# Substitutions in a minibinder against a Sphingomonas EthD family reductase

Target, an EthD family reductase from Sphingomonas: MYKIVCLIRRLPGVTPEAFRAHYEGVHAPLALSIMPALRSRVRRYVRRFPDPLAGQVDFDVMMEMWFDDKASHEAALADLSNPDVAARIAADEAHFLDRATMRVFAVEECDSLLP

Starting minibinder: MSEEKKKRARLITDIFIEEMSFLAKHLSEVDPDDKEATSAIIRQMASSFVLYTRLLEIVLKSQ

In silico complex, binder last:
Amino acid sequence: MYKIVCLIRRLPGVTPEAFRAHYEGVHAPLALSIMPALRSRVRRYVRRFPDPLAGQVDFDVMMEMWFDDKASHEAALADLSNPDVAARIAADEAHFLDRATMRVFAVEECDSLLP
Amino acid sequence: MSEEKKKRARLITDIFIEEMSFLAKHLSEVDPDDKEATSAIIRQMASSFVLYTRLLEIVLKSQ
């Protein structure tokens, strides 16, 4: 699996509750509806909203997308080359998240053997 | 310019106008002395303008 993580802060003035409600009710459904290459290639598309147990958490969501491989990830974003799609996605993002805070990276998983 | 290009250009323009109207209203509602919040919203407006101009150029140059 090729696993992408994105850490994002909410747009200042948007409450954590409104941020979550918009991501789940509007943004994620929009992405799946207008990005058929993403919809067909993503194996998991999840938003994880932190509940801090200790210390400060400096992001409002950890979003993950899982793909079969790196090439599948690159192909999944092909619809963003269409300006109509890119405009709709970017406009929706501008309502609730701070695009400049996005940190996007792939992860390597190292598991412990558990009983 | 084809009717499809005109339609796509108007769509992108309408999306941008709505986005900028939202961000301008949002900016007017946050504490003007909150420099982190005001700076972030202004930066988002600038980023959106750059994106709009790139997307419009792609549409108008397409066959």

Every structure and outcome described here was predicted by computation rather than measured.

## F22Q, H26W, A37F and I58L

The calculation strongly disfavored F22Q, H26W, A37F and I58L against the starting design, which remained the running best. On the binder's first helix, F22 had rested against target H95, and H26 against the target loop at L11 to G13. On its second helix, A37 had met target P12, and I58 target P83. The variant could not be placed reliably. Larger rings may have crowded the loop, but no single substitution could be blamed.

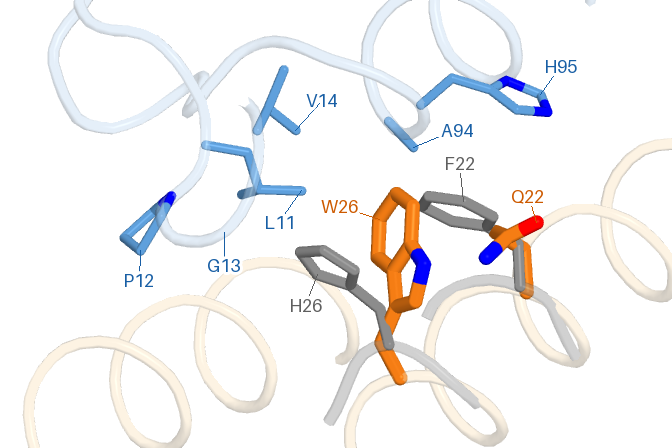
H26W and F22Q with target L11, P12, G13, V14, A94 and H95, showing old side chains in gray, new ones in orange and target residues in blue. Here and below, any dashes link polar atoms that lie close in one sampled model; only those that persist from model to model count as bonds in the text.

## A24K

A24K, in the first helix, was favored by the calculation and entered the running best. Neither alanine nor lysine kept contact with the target, so the interface did not explain the gain. A charged, helix-compatible side chain may have suited the binder's own surface.

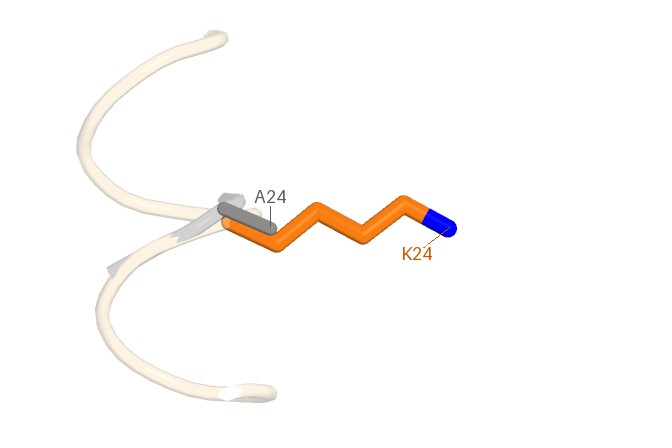
A24K, with no target residue near enough to draw.

## R8L, E36L, S47T and S48A

Together, R8L, E36L, S47T and S48A were strongly disfavored and were dropped. Binder R8, early in the first helix, had formed a salt bridge with target D84 and a hydrogen bond with target N82. On the second helix, E36, S47 and S48 had only grazed target R9, R99 and A94, respectively. No dependable complex emerged. Leucine could supply neither of the arginine's polar interactions, a plausible cause that was not tested alone.

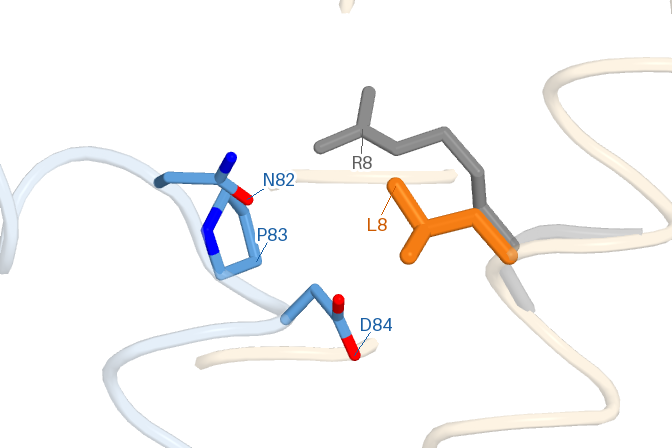
R8L beside target N82, P83 and D84.

## L11F, H26R, S39G and Q44N

The variant with L11F, H26R, S39G and Q44N was disfavored, leaving the running best unchanged. Binder F11 kept the leucine's contact with target D84 and reached target R88. Binder N44 preserved the glutamine's hydrogen bonds to the backbone of target A94, L97 and R99, and position 39 stayed off the interface. Binder R26, however, only skimmed the target loop and lost the histidine's hydrogen bond to the target P12 backbone. That loss may have outweighed the gains, which included a salt bridge from binder E36 to target R9.

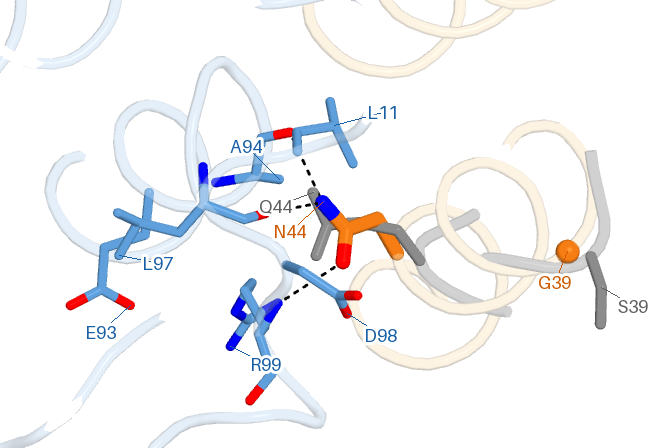
Q44N and S39G with target L11, E93, A94, L97, D98 and R99.

## A9I

The calculation strongly disfavored A9I, and alanine was retained. This first-helix position had no lasting target contact in either form, although binder E19 lost its contact with target A91. Isoleucine is bulkier and less suited to helices than alanine, so it may have disturbed the binder's fold.

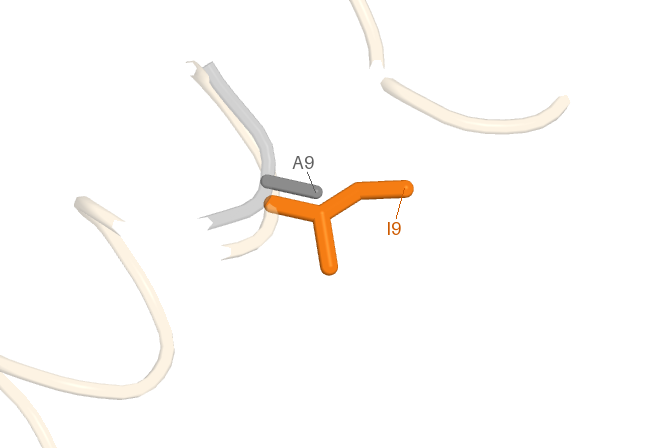
A9I, with no target residue within drawing distance.

## I41M

I41M, in the second helix, was strongly disfavored and was not kept. The isoleucine had brushed target L11 and P12, whereas methionine settled against target L11. Binder Q44 also gained contact with that leucine, binder S47 hydrogen-bonded to target R99, and binder L51 met target A90. These additions did not explain the result: a fuller set of contacts came with a poorer prediction.

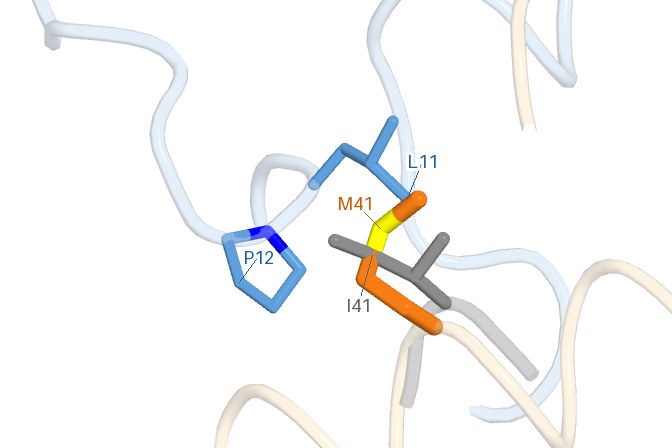
I41M beside target L11 and P12.

## I58M

The calculation disfavored I58M, so the running best kept its isoleucine. Both side chains, near the end of the second helix, lay against target P83, leaving no evident reason for the difference in the contacts.

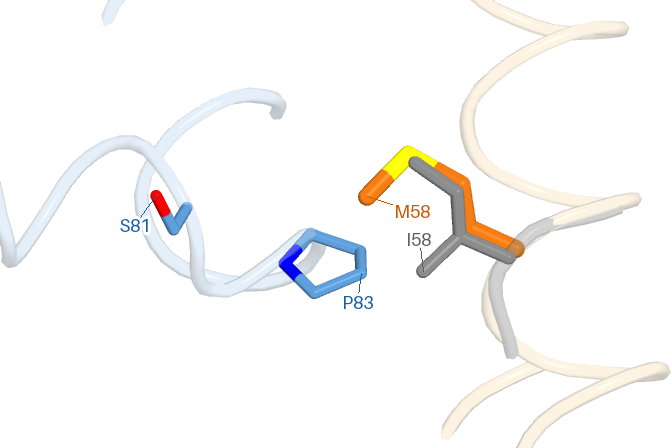
I58M beside target S81 and P83.

## L11H

L11H was neither favored nor disfavored, and the running best stood. The binder's leucine, in the first helix, had leaned on target D84, while histidine made only glancing contact with target D84 and R88. Close hydrophobic contact at this position therefore seemed to contribute little.

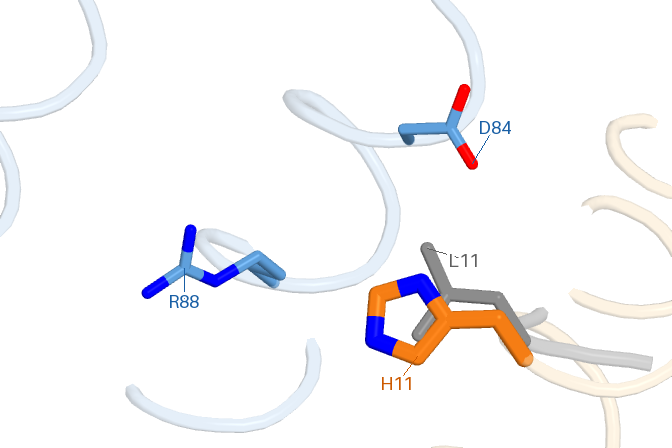
Binder substitution L11H with target D84 and R88.

## M1D, K24A, H26Q and I58S

Combining M1D, K24A, H26Q and I58S gave a strongly disfavored variant, which was discarded. Binder M1 and K24 had been off the interface, whereas H26 had engaged target L11, P12 and G13, and I58 had covered target P83. The new complex was too uncertain to read. Losing the histidine ring, replacing a hydrophobic contact with serine and reversing the favored A24K could each have contributed.

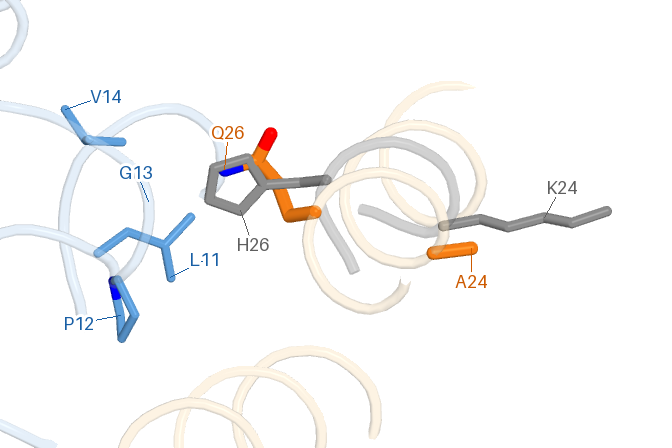
H26Q and K24A with target L11, P12, G13 and V14.

## H26N

On its own, H26N was strongly disfavored by the calculation, and histidine stayed. Asparagine retained the hydrogen bond to the target P12 backbone but lost the ring's contacts with target L11 and G13. New contacts from binder E36 to target R9 and from binder Q44 to target L11 did not compensate. The hydrogen bond alone appeared insufficient, suggesting that the ring's fit against this loop also mattered.

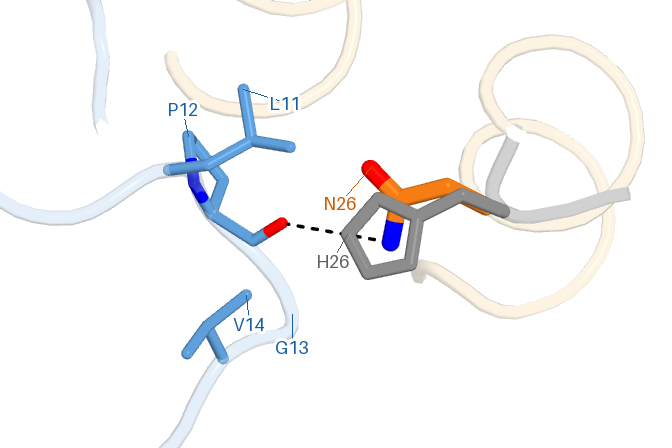
H26N facing target L11, P12, G13 and V14.

## L23N

The calculation strongly disfavored L23N, which was not carried forward. This first-helix leucine had lightly touched target L11 and A94, and asparagine kept only the latter touch. Elsewhere, binder E19 lost target A91, binder H26 lost target G13, and binder Q44 lost its hydrogen bond to target A94, while binder Y52 gained bonds to the backbone of target A87 and A91. Such scattered changes suggested that the hydrophobic leucine had helped hold the interface residues in position.

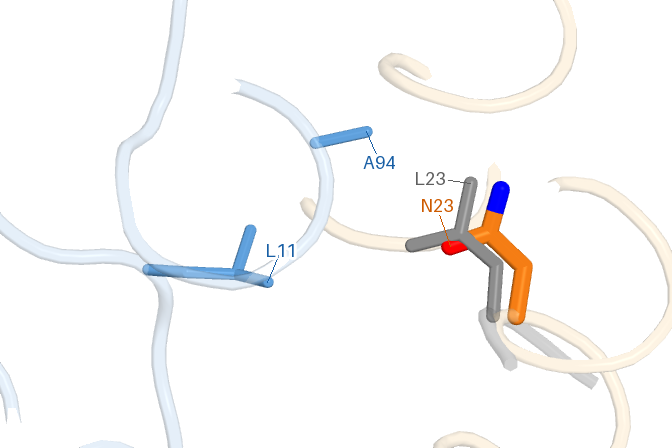
L23N with target L11 and A94.

## S21E

S21E was favored, and it joined A24K in the running best. Neither residue at this first-helix position engaged the target consistently, so contacts offered no explanation. Glutamate forms helices more readily than serine and might have paired with binder K24 or K25, about a turn away.

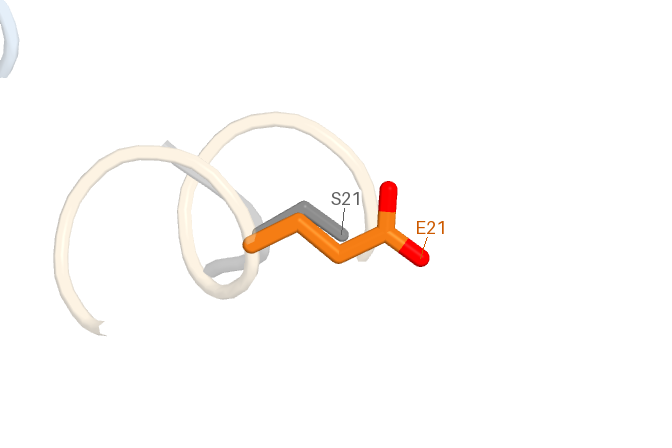
S21E, with no target residue close enough to show.

## K25D, H26F, T38R and Q44N

The set K25D, H26F, T38R and Q44N was strongly disfavored and left the running best in place. Binder F26 spread across target L11 to V14 but could not form the histidine's backbone hydrogen bond. Binder N44 again kept the glutamine's hydrogen bonds, while its side-chain contact shifted from target A94 to R99. Positions 25 and 38 stayed off the interface. Despite gains elsewhere, binder E18 lost a hydrogen bond to target H95. A ring alone may have been inadequate at position 26, though the accompanying substitutions left this uncertain.

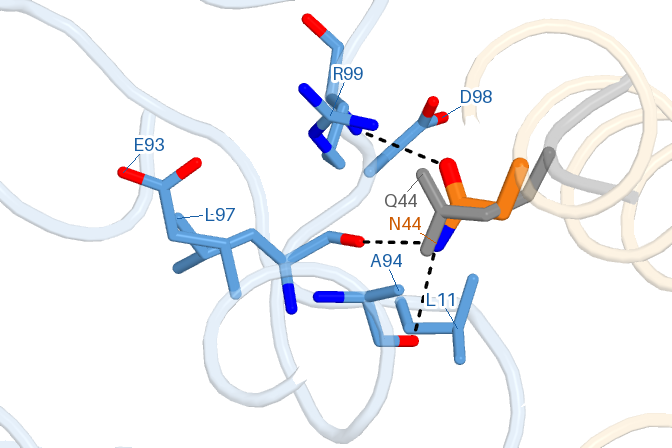
Q44N among target L11, E93, A94, L97, D98 and R99.

## E18D, E19L, V30N and R43S

The calculation strongly disfavored E18D, E19L, V30N and R43S, and none was kept. Binder E18 had hydrogen-bonded to target H95, E19 had lain across target A91 and A94, and V30, in the connecting loop, had grazed target P12 and G13. Binder R43 had formed a salt bridge with target D98 and rested on target A100. No trustworthy arrangement was predicted. Shortening E18 and removing the charge of R43 may have cost polar anchors on both helices.

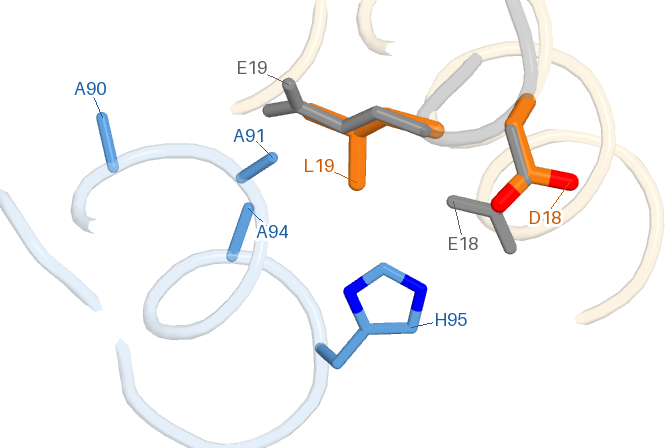
E19L and E18D, with the variant laid onto the earlier design's pose, beside target A90, A91, A94 and H95.

## K35E

K35E, near the start of the second helix, was disfavored, so lysine remained. Neither side chain held a target contact, but binder A37 lost its contact with target P12. The charge reversal, in an already acidic stretch of the binder, may have shifted this end of the helix.

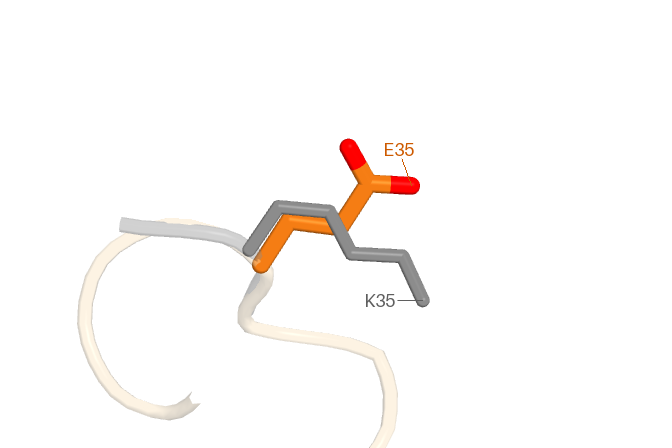
K35E, with no target residue near enough to appear.

## I58M in the S21E background

When I58M came up again, the calculation neither favored nor disfavored it, and it was not adopted. Methionine lay against target P83 as isoleucine had, while target R99 gained a salt bridge with binder E19 and a hydrogen bond with binder S48. Methionine thus seemed tolerable in this background, though it offered no advantage in either.

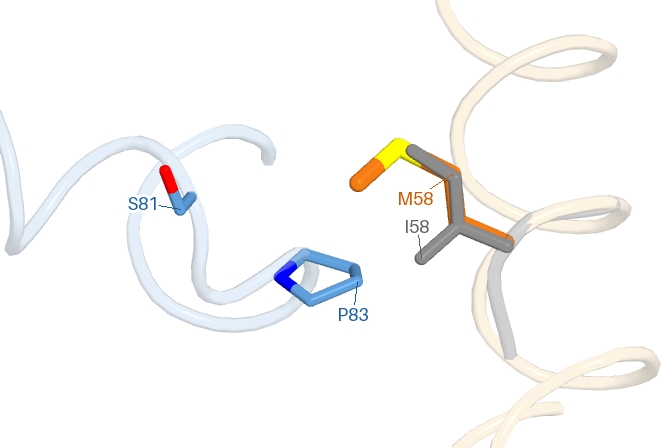
I58M with target S81 and P83.

## R10K, T38R, S47D and F49T

The calculation favored R10K, T38R, S47D and F49T, and all were carried into the running best. Binder S47 had faintly touched target R99, but D47 made no persistent contact, so there was no support for a new salt bridge. Position 10 in the first helix and positions 38 and 49 in the second stayed off the interface. The contacts did not explain the gain, which may have come from within the binder and could not be assigned to one substitution.

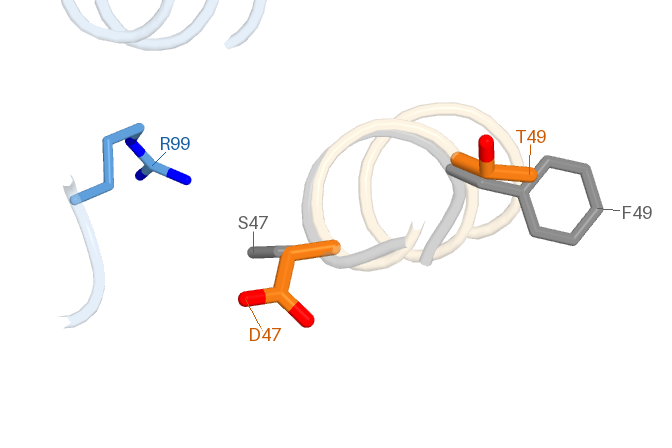
S47D and F49T with target R99.

## E18K, E19S, I41M and L55Y

With E18K, E19S, I41M and L55Y, the variant was strongly disfavored and was set aside. Binder K18 lost the glutamate's hydrogen bond to target H95. Binder S19 bonded to that histidine instead but gave up the contacts with target A91 and A94. Binder Y55 covered target P83, A86 and A87 as leucine had, although binder I12 lost target A87. Binder M41 again met target L11. Because I41M had been strongly disfavored alone, the other substitutions could not be judged separately.

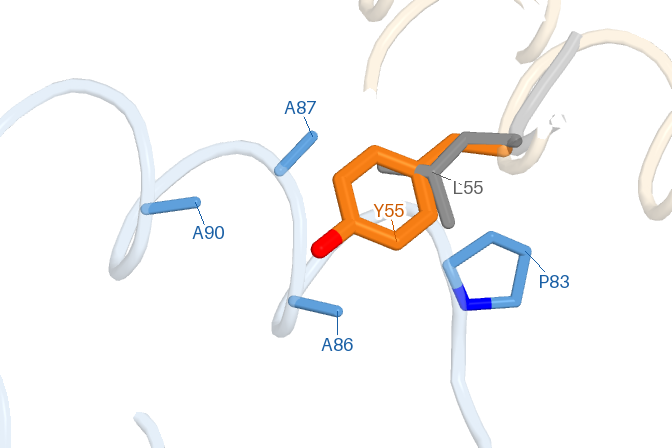
L55Y against target P83, A86, A87 and A90.

## The final design and what the predictions favor

The overall best design carried R10K, S21E, A24K, T38R, S47D and F49T. The calculation strongly favored it over the start, and its interface was predicted with confidence.

Final minibinder: MSEEKKKRAKLITDIFIEEMEFLKKHLSEVDPDDKEARSAIIRQMADSTVLYTRLLEIVLKSQ

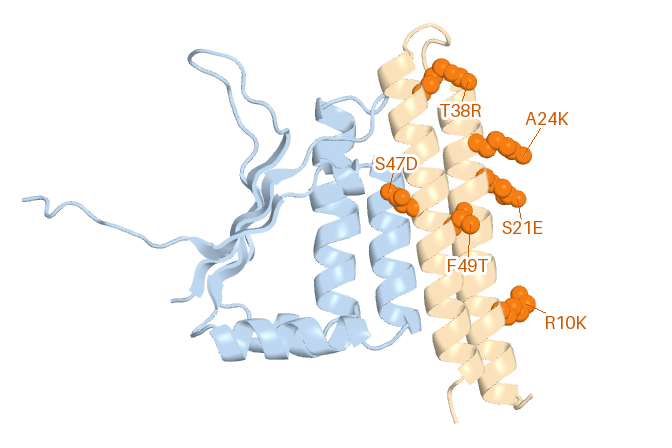
The whole final complex, with the target in pale blue, the binder in pale orange and side chains that differ from the start as orange spheres.

None of the retained substitutions made a steady target contact. The predictions favored preserving the interface and adjusting positions outside it, mostly toward charged or polar side chains.

Against the target helix, the favored design used aliphatic side chains: binder I12, I15, L55, I58 and V59 together covered target P83, A86, A87 and R88. Further along, binder E19 spanned target A91, A94 and H95, while binder E18 and F22 offered that histidine a hydrogen bond and an aromatic ring. Binder R8 and R43 supplied positive charges for target D84 and D98. Most of these roles were inferred from the modelled contacts without single-substitution tests.

At the target loops, the predictions favored close fit combined with backbone hydrogen bonds. Binder H26 provided both, and every variant replacing it was disfavored, though only H26N isolated the position. Small alanines at binder 37 and 40 accommodated target P12, and the amide of binder Q44 bonded to the backbone of target A94, L97 and R99.

The predictions argued against replacing H26 and against the binder substitutions A9I, L23N, K35E and I41M, even though those four positions originally had little or no target contact. More tentatively, they favored keeping the salt-bridging arginines and avoiding extra bulk against the loop around target P12.